Designing a nanobody against TM_0983

Our target is the putative sulfur carrier protein TM_0983.

Target sequence: MAKYQVTKTLDVRGEVCPVPDVETKRALQNMKPGEILEVWIDYPMSKERIPETVKKLGHEVLEIEEVGPSEWKIYIKVK

Starting nanobody, numbered sequentially along its chain: DVQLVESGGGLVQAGGSLRLSCAASGFTISDHFMYWGRQAPGKGREWVSGIDSGDGDTYYASSVKGRFTISRDNAKNTLYLQMNNLKPEDTALYYCATIKYSSGSILRPYHYWGQGTQVTVSS

In silico complex, binder last:
């Protein structure tokens, strides 16, 4: 069973600053409160920048899941 | 149907200035992340500056911060790069670009680039 009921997935692996951050913001703009965005990253700085941006926008970071060497999923609940 | 056409490049002496333009068609630039990149001879592409959709937050690579200014004119659907205090290391083919998503349940960015405009900075 999936841990979260993900509404939208954004794959920004292979991207570097600022694209993962900017595209996460854009994806969140088009989502409704209560929906969950799953963001796939492989750029270590995004692991810190995306949560900072998400919190400043008033959304909630549910989890940062390490899924492999230098690969993470960030789960974001839209508020 | 997306088209990006850069202009304003040329030969300039170190310390000089240039203003690049990117005329966009087939989409509304304020709805997308828009950016400038560059490619010097024998090197890979380097990200230079970007402007976010909506309220237009701006981003700069450390090598150009304080010298370059990105802006846009939404009425003309045109992106700009004001380049001041140019250095020989700024010599490159400059291209504007945008990001679109693949269709489907997983959004993947797909980059569109123009053909570029050459900037050459002599010492």
């Amino acid at each position: 069973m999936a841990k979260y009921q993900v509404t939208k997935t954004l794959d920004v692996r292979g991207e570097v600053c600022p694209v993962p951050d900017v595209e996460t913001k854009r994806a969140l703009q088009n989502m409704k409160p209560g929906e969950i965005l799953e963001v796939w990253i492989d750029y270590p700085m995004s692991k810190e920048r995306i949560p900072e941006t998400v919190k400043k926008l008033g959304h909630e970071v549910l989890e940062i899941e390490e899924v492999g060497p230098s690969e993470w999923k960030i789960y974001i609940k839209v508020k | 149907d997306v088209q990006l056409v850069e202009s304003g490049g040329g030969l300039v002496q170190a310390g000089g200035s240039l203003r690049l333009s990117c005329a966009a068609s087939g989409f509304t630039i304020s709805d997308h992340f828009m950016y400038w990149g560059r490619q010097a001879p024998g090197k890979g592409r380097e990200w230079v500056s970007g402007i976010d959709s909506g309220d237009g937050d701006t981003y700069y690579a450390s090598s150009v911060k304080g010298r370059f200014t990105i802006s846009r004119d939404n009425a003309k659907n045109t992106l700009y790069l004001q380049m001041n205090n140019l250095k020989p290391e700024d010599t490159a083919l400059y291209y504007c670009a945008t990001i679109k998503y693949s269709s489907g349940s997983i959004l993947r960015p797909y980059h569109y680039w123009g053909q570029g405009t050459q900037v050459t900075v002599s010492s």

None of these binders has been made or tested, so every structure and outcome is a computed prediction.

The starting nanobody is our reference, and the first candidate carries D52W in CDR2. The modeled complex suggests that this swap loosens binding. Asp52 rests against the target's Val22 and forms a salt bridge with its Lys25. Tryptophan touches both and reaches the target's Arg26 and Gln29 too, but it has no charge. The extra surface apparently cannot repay the lost salt bridge.

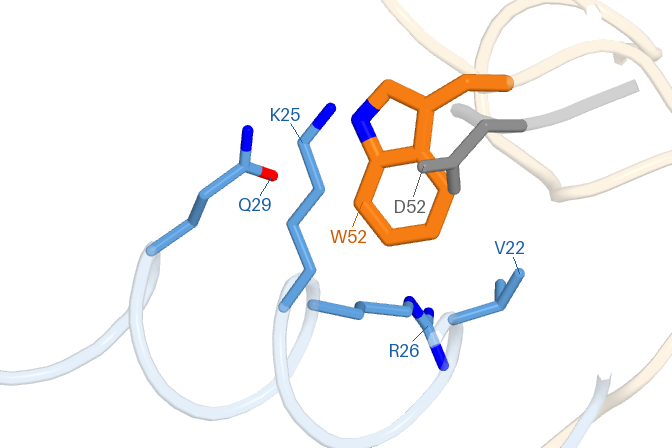
D52W beside target Val22, Lys25, Arg26 and Gln29, with the old side chain gray, the new one orange and the target blue. These views use one predicted model apiece and draw its polar contacts as dashes; the text goes by what most predictions agree on, which may be fewer bonds.

Swapped into the reference, L107V in CDR3 is predicted to impair binding. Both residues lie against the target's Lys8 and Leu10 and pair their backbone with its Thr9 and Asp11. The partners are unchanged, so they don't explain the loss, though the shorter valine may fill the space less well.

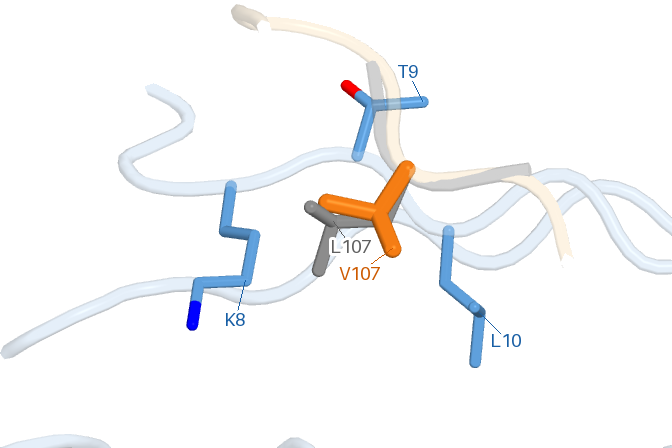
L107V with target Lys8, Thr9 and Leu10.

Now take D57S in CDR2 with L107K. This candidate's predicted binding is worse than the reference's. Ser57 gives up a salt bridge to the target's Lys25, while Lys107 keeps the backbone pairing but loses leucine's packing against target Lys8 and Leu10. Either loss could be responsible.

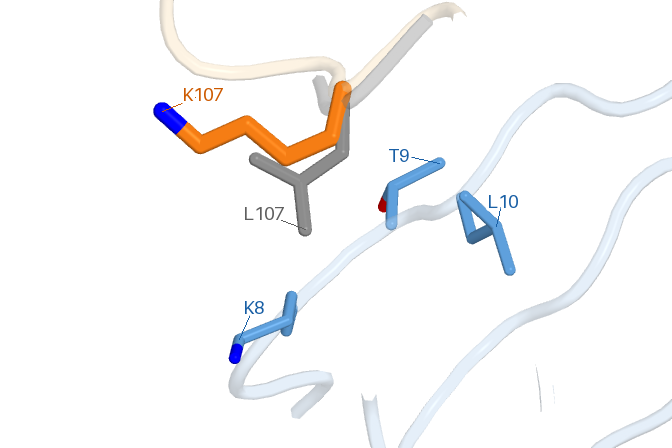
L107K with target Lys8, Thr9 and Leu10.

For H32Y in CDR1 with I106L in CDR3, the model suggests essentially no change in binding. Tyr32 still leans on the target's Arg26, without histidine's hydrogen bond, and Leu106 meets target Thr9 and Trp40 just as isoleucine does. The binder's His111 also loses its packing against target Glu15. The reference stays as it is.

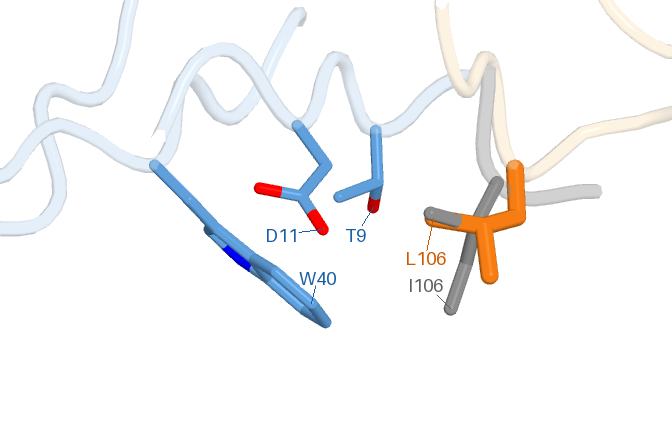
I106L near target Thr9, Asp11 and Trp40.

Introduced together, D57N and the CDR3 swap S105F leave predicted binding about where it is. Asn57 loses the salt bridge to target Lys25, but the binder's Asp55 picks one up. Ser105 only grazes target Thr9, whereas Phe105 pairs with its backbone and lies against target Val6 and Thr7. Gains and losses may cancel, and neither swap is kept.

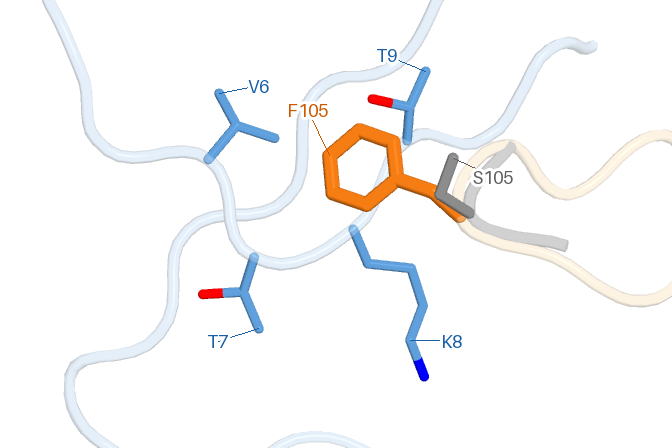
S105F alongside target Val6, Thr7, Lys8 and Thr9.

The candidate with F33Y in CDR1 and G54V in CDR2 is predicted to bind better than the reference. Tyr33 preserves the ring's contact with target Pro18 and Val22. Where glycine has no steady partner, Val54 reaches the target's Lys25 and Gln29, and the binder's Asp55 gains a salt bridge to that lysine. Added packing and charge pairing plausibly help, though we can't divide the credit here. Both swaps enter the reference.

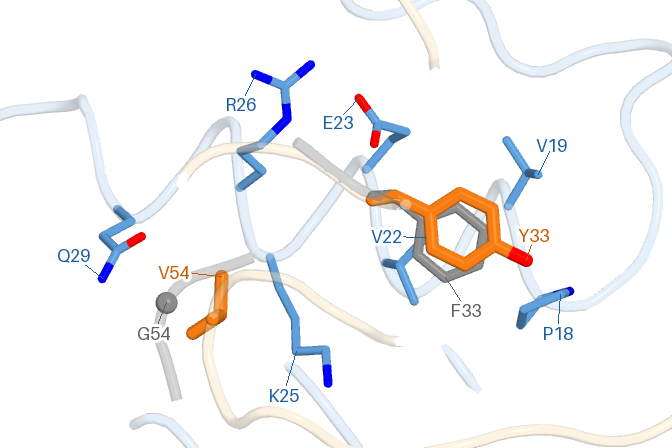
F33Y and G54V with target residues including Pro18, Val22, Lys25 and Gln29.

Next is Y101W in CDR3, which tightens binding in the model. Tyr101 touches the target's Leu10 and Arg26 and hydrogen-bonds to its Glu23. Tryptophan keeps the hydrogen bond and lies over target Arg26 and Ala27, so its broader ring may suit this helix better. Nearby, the binder's Ser105 gains a backbone bond to target Thr9, while its Ile106, Leu107 and Arg108 lose packing against target Trp40, Lys8 and Asp11, respectively. We carry Trp101 forward.

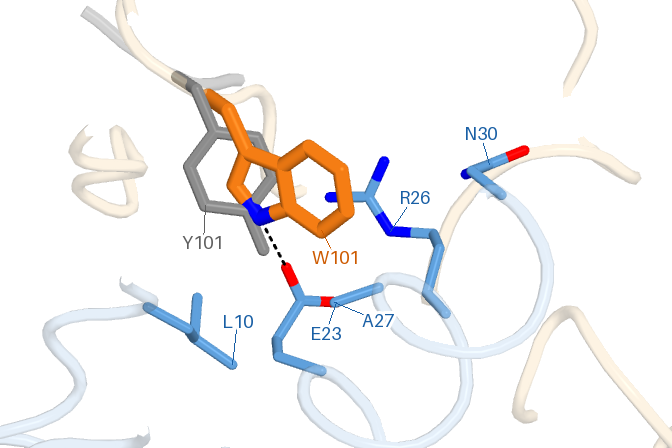
Y101W among target Leu10, Glu23, Arg26, Ala27 and Asn30.

Placed in that reference, P109L in CDR3 boosts predicted binding. Proline touches the target's Glu15, and leucine extends the contact to its Glu23. The binder's Gly104 gains a backbone hydrogen bond to target Lys8, and Leu107 settles back against that lysine, although His111 loses its packing with target Glu15. Longer reach and a less constrained backbone could both contribute. Leu109 joins the reference.

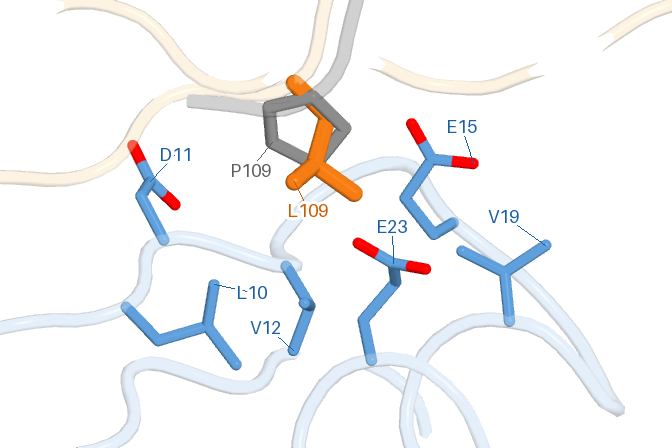
P109L with target residues including Glu15, Val19 and Glu23.

Combining V54L with I99Y in CDR3 gives a candidate that performs far worse than the reference in the prediction. Leu54 adds target Arg26 to valine's partners. Tyr99 keeps isoleucine's packing against target Val19 and Glu23, but trades a backbone hydrogen bond to target Arg26 for a bond to Glu23. These contacts hardly explain so large a drop. Crowding is possible, from either swap.

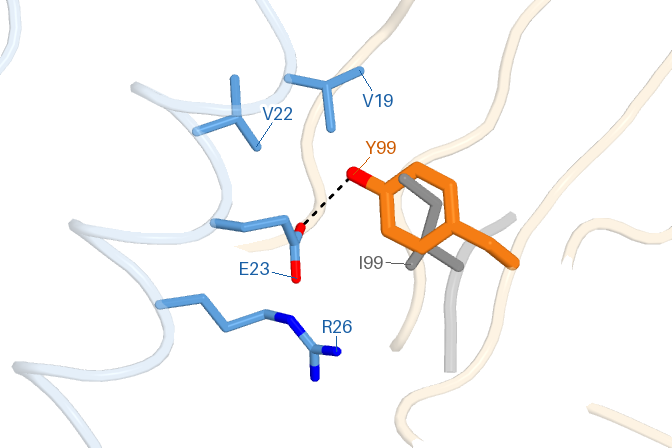
I99Y facing target Val19, Val22, Glu23 and Arg26.

What about going back to glycine with V54G? The modeled complex suggests that binding hardly changes. Valine's packing against target Lys25 and Gln29 disappears, but the binder's Ser53 now touches target Arg26 and hydrogen-bonds to Gln29, perhaps compensating. Val54 stays in the reference, although it looks dispensable in this setting.

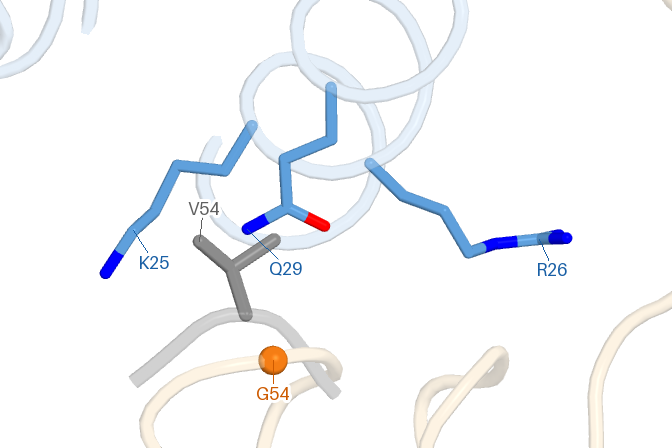
V54G near target Lys25, Arg26 and Gln29.

Swapped in together, W101Y and R108G in CDR3 impair predicted binding. Tyr101 still bonds to target Glu23, but its packing shifts from the target's Ala27 back to Leu10. Gly108 removes a salt bridge to target Asp11, along with a possible repulsion from target Arg13. The result fits the earlier preference for tryptophan, so we can't say what losing the arginine costs by itself.

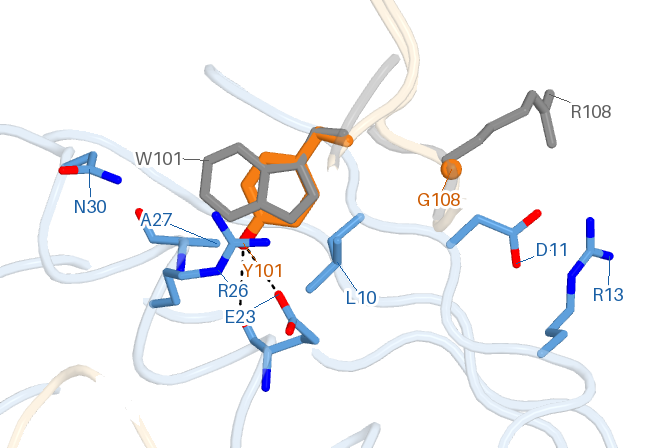
W101Y and R108G with target residues including Asp11, Arg13, Glu23 and Arg26.

The S105I candidate is predicted to bind on par with the reference. Serine and isoleucine both pair with target Thr9 through the backbone, which probably explains why the side chain matters so little. The binder's Ile106 regains contact with target Trp40 without evident benefit, and we keep serine.

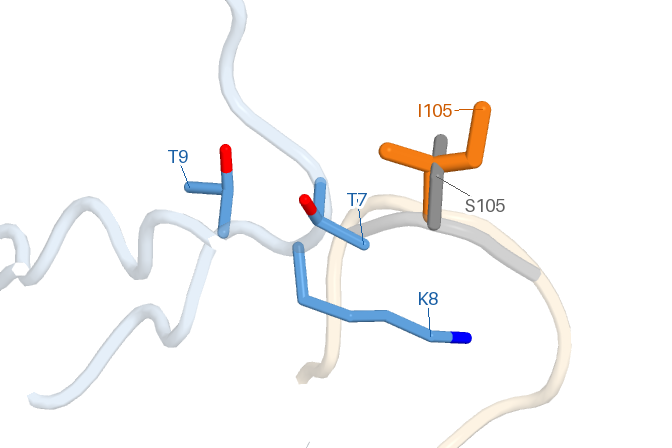
S105I alongside target Thr7, Lys8 and Thr9.

Back in CDR2, the model suggests that Y59V leaves binding much the same. Tyr59 lies against the target's Pro18 and Val22, while valine finds no lasting contact. Tyrosine stays, but notice that a visible contact need not contribute much, perhaps because the binder's Tyr33 covers the same patch.

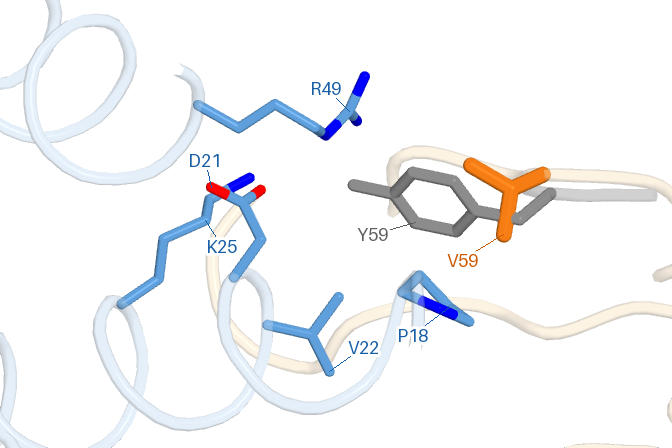
Y59V with target Pro18, Asp21, Val22, Lys25 and Arg49.

Put Y33V and I106S into the reference, and predicted binding falls sharply. Tyr33 normally covers target Pro18 and Val22, and Ile106 rests on target Thr9. With both shortened, the binder cannot be placed reliably, so there are no new contacts to read. Lost nonpolar packing is a reasonable guess, at either position or both.

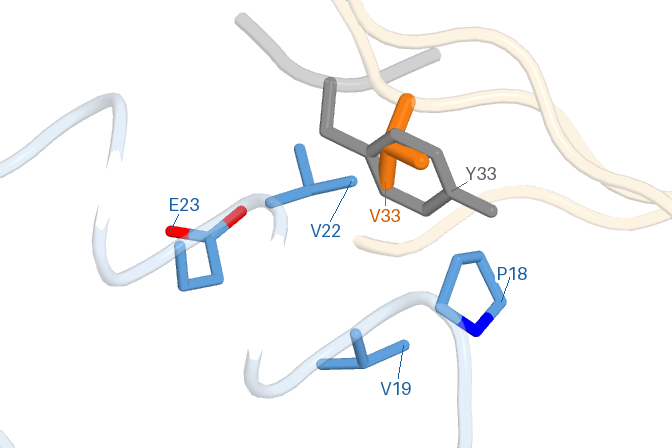
Y33V with target Pro18, Val19, Val22 and Glu23.

A candidate carrying Y59A and I99E fares far worse than the reference in the model. Ala59 lets go of target Pro18 and Val22. Glu99 still touches target Val19, but brings a negative charge close to the target's Glu15 and Glu23, where isoleucine is neutral. Repulsion is a likely contributor, though two things have changed at once.

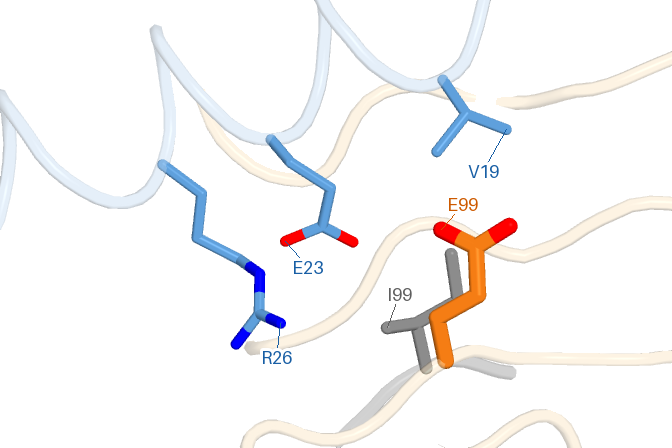
I99E facing target Val19, Glu23 and Arg26.

With S105P, the modeled complex shows no real change in binding. Proline retains serine's backbone bond to target Thr9, while the binder's Gly104 loses its bond to target Lys8. Proline has no amide hydrogen to donate, so the pairing presumably uses its carbonyl. Serine remains in the reference.

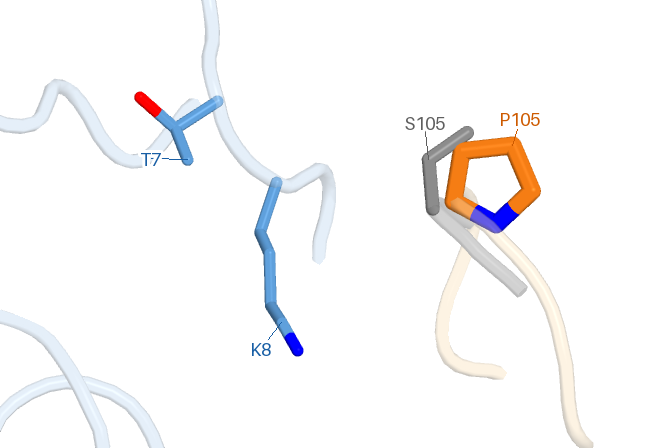
S105P beside target Thr7 and Lys8.

Swapped into CDR1, D31E does not appreciably alter predicted binding. Aspartate only brushes the target's Arg26 in this reference, and the longer glutamate does no more. The position seems peripheral, and we keep Asp31.

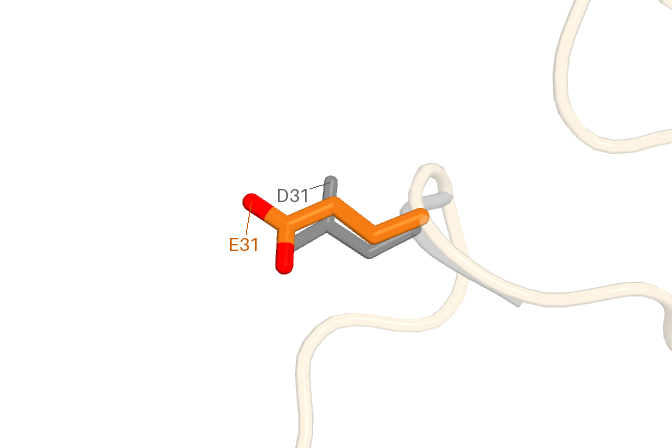
D31E, with no target residue close enough to be drawn.

On its own, I99E is predicted to bind worse than the reference. Glutamate keeps contact with target Val19, but loses isoleucine's packing against target Glu23 and its backbone bond to Arg26. It again sits near the target's Glu15 and Glu23, which supports the idea of repulsion. The drop is smaller than with Y59A included, so Tyr59 may matter more once this site is disturbed.

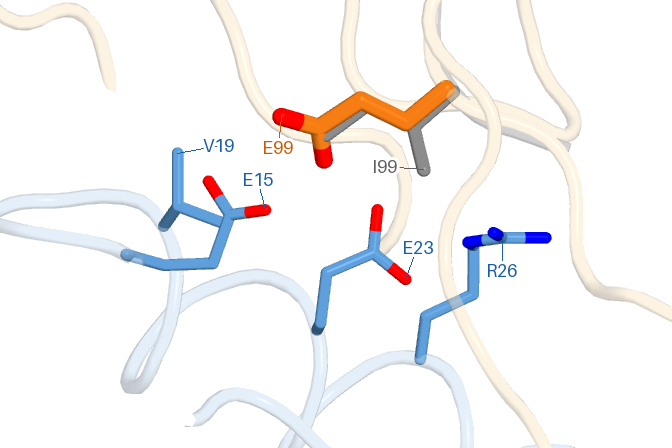
I99E among target Glu15, Val19, Glu23 and Arg26.

The best design overall carries F33Y, G54V, Y101W and P109L, and its predicted binding is far better than the starting nanobody's.

Final sequence: DVQLVESGGGLVQAGGSLRLSCAASGFTISDHYMYWGRQAPGKGREWVSGIDSVDGDTYYASSVKGRFTISRDNAKNTLYLQMNNLKPEDTALYYCATIKWSSGSILRLYHYWGQGTQVTVSS

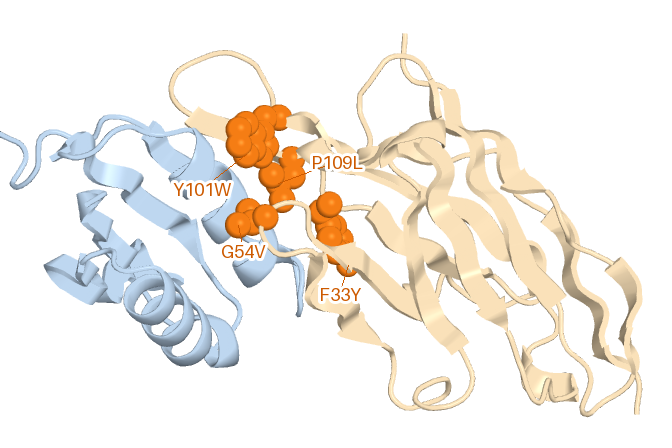
The final complex, with the target pale blue, the binder pale orange and the side chains that differ from the start as orange spheres.

So what does this target want from a binder? The predictions favor a CDR3 that pairs its backbone with the target's strand at Thr9 and Asp11 and sets largely nonpolar side chains against the neighboring helix. The clearest gains come from the binder's Trp101, a broad ring that also donates a hydrogen bond, and Leu109, which reaches target Glu15 and Glu23. Leucine is preferred at binder position 107, and neutral, compact isoleucine at 99.

In the other loops, the favored designs keep an aromatic ring at binder position 33, over target Pro18 and Val22, and acidic side chains around target Lys25, with the best evidence for Asp52. Binder positions 31, 54, 59 and 105 each tolerate the single swaps tried there.

The predictions argue against an acid at binder position 99, a shorter side chain at 107, and trading the charge at 52 for bulk. They also warn against enlarging 54 and 99 together, or shrinking 33 and 106 together, though the blame within each pair remains open.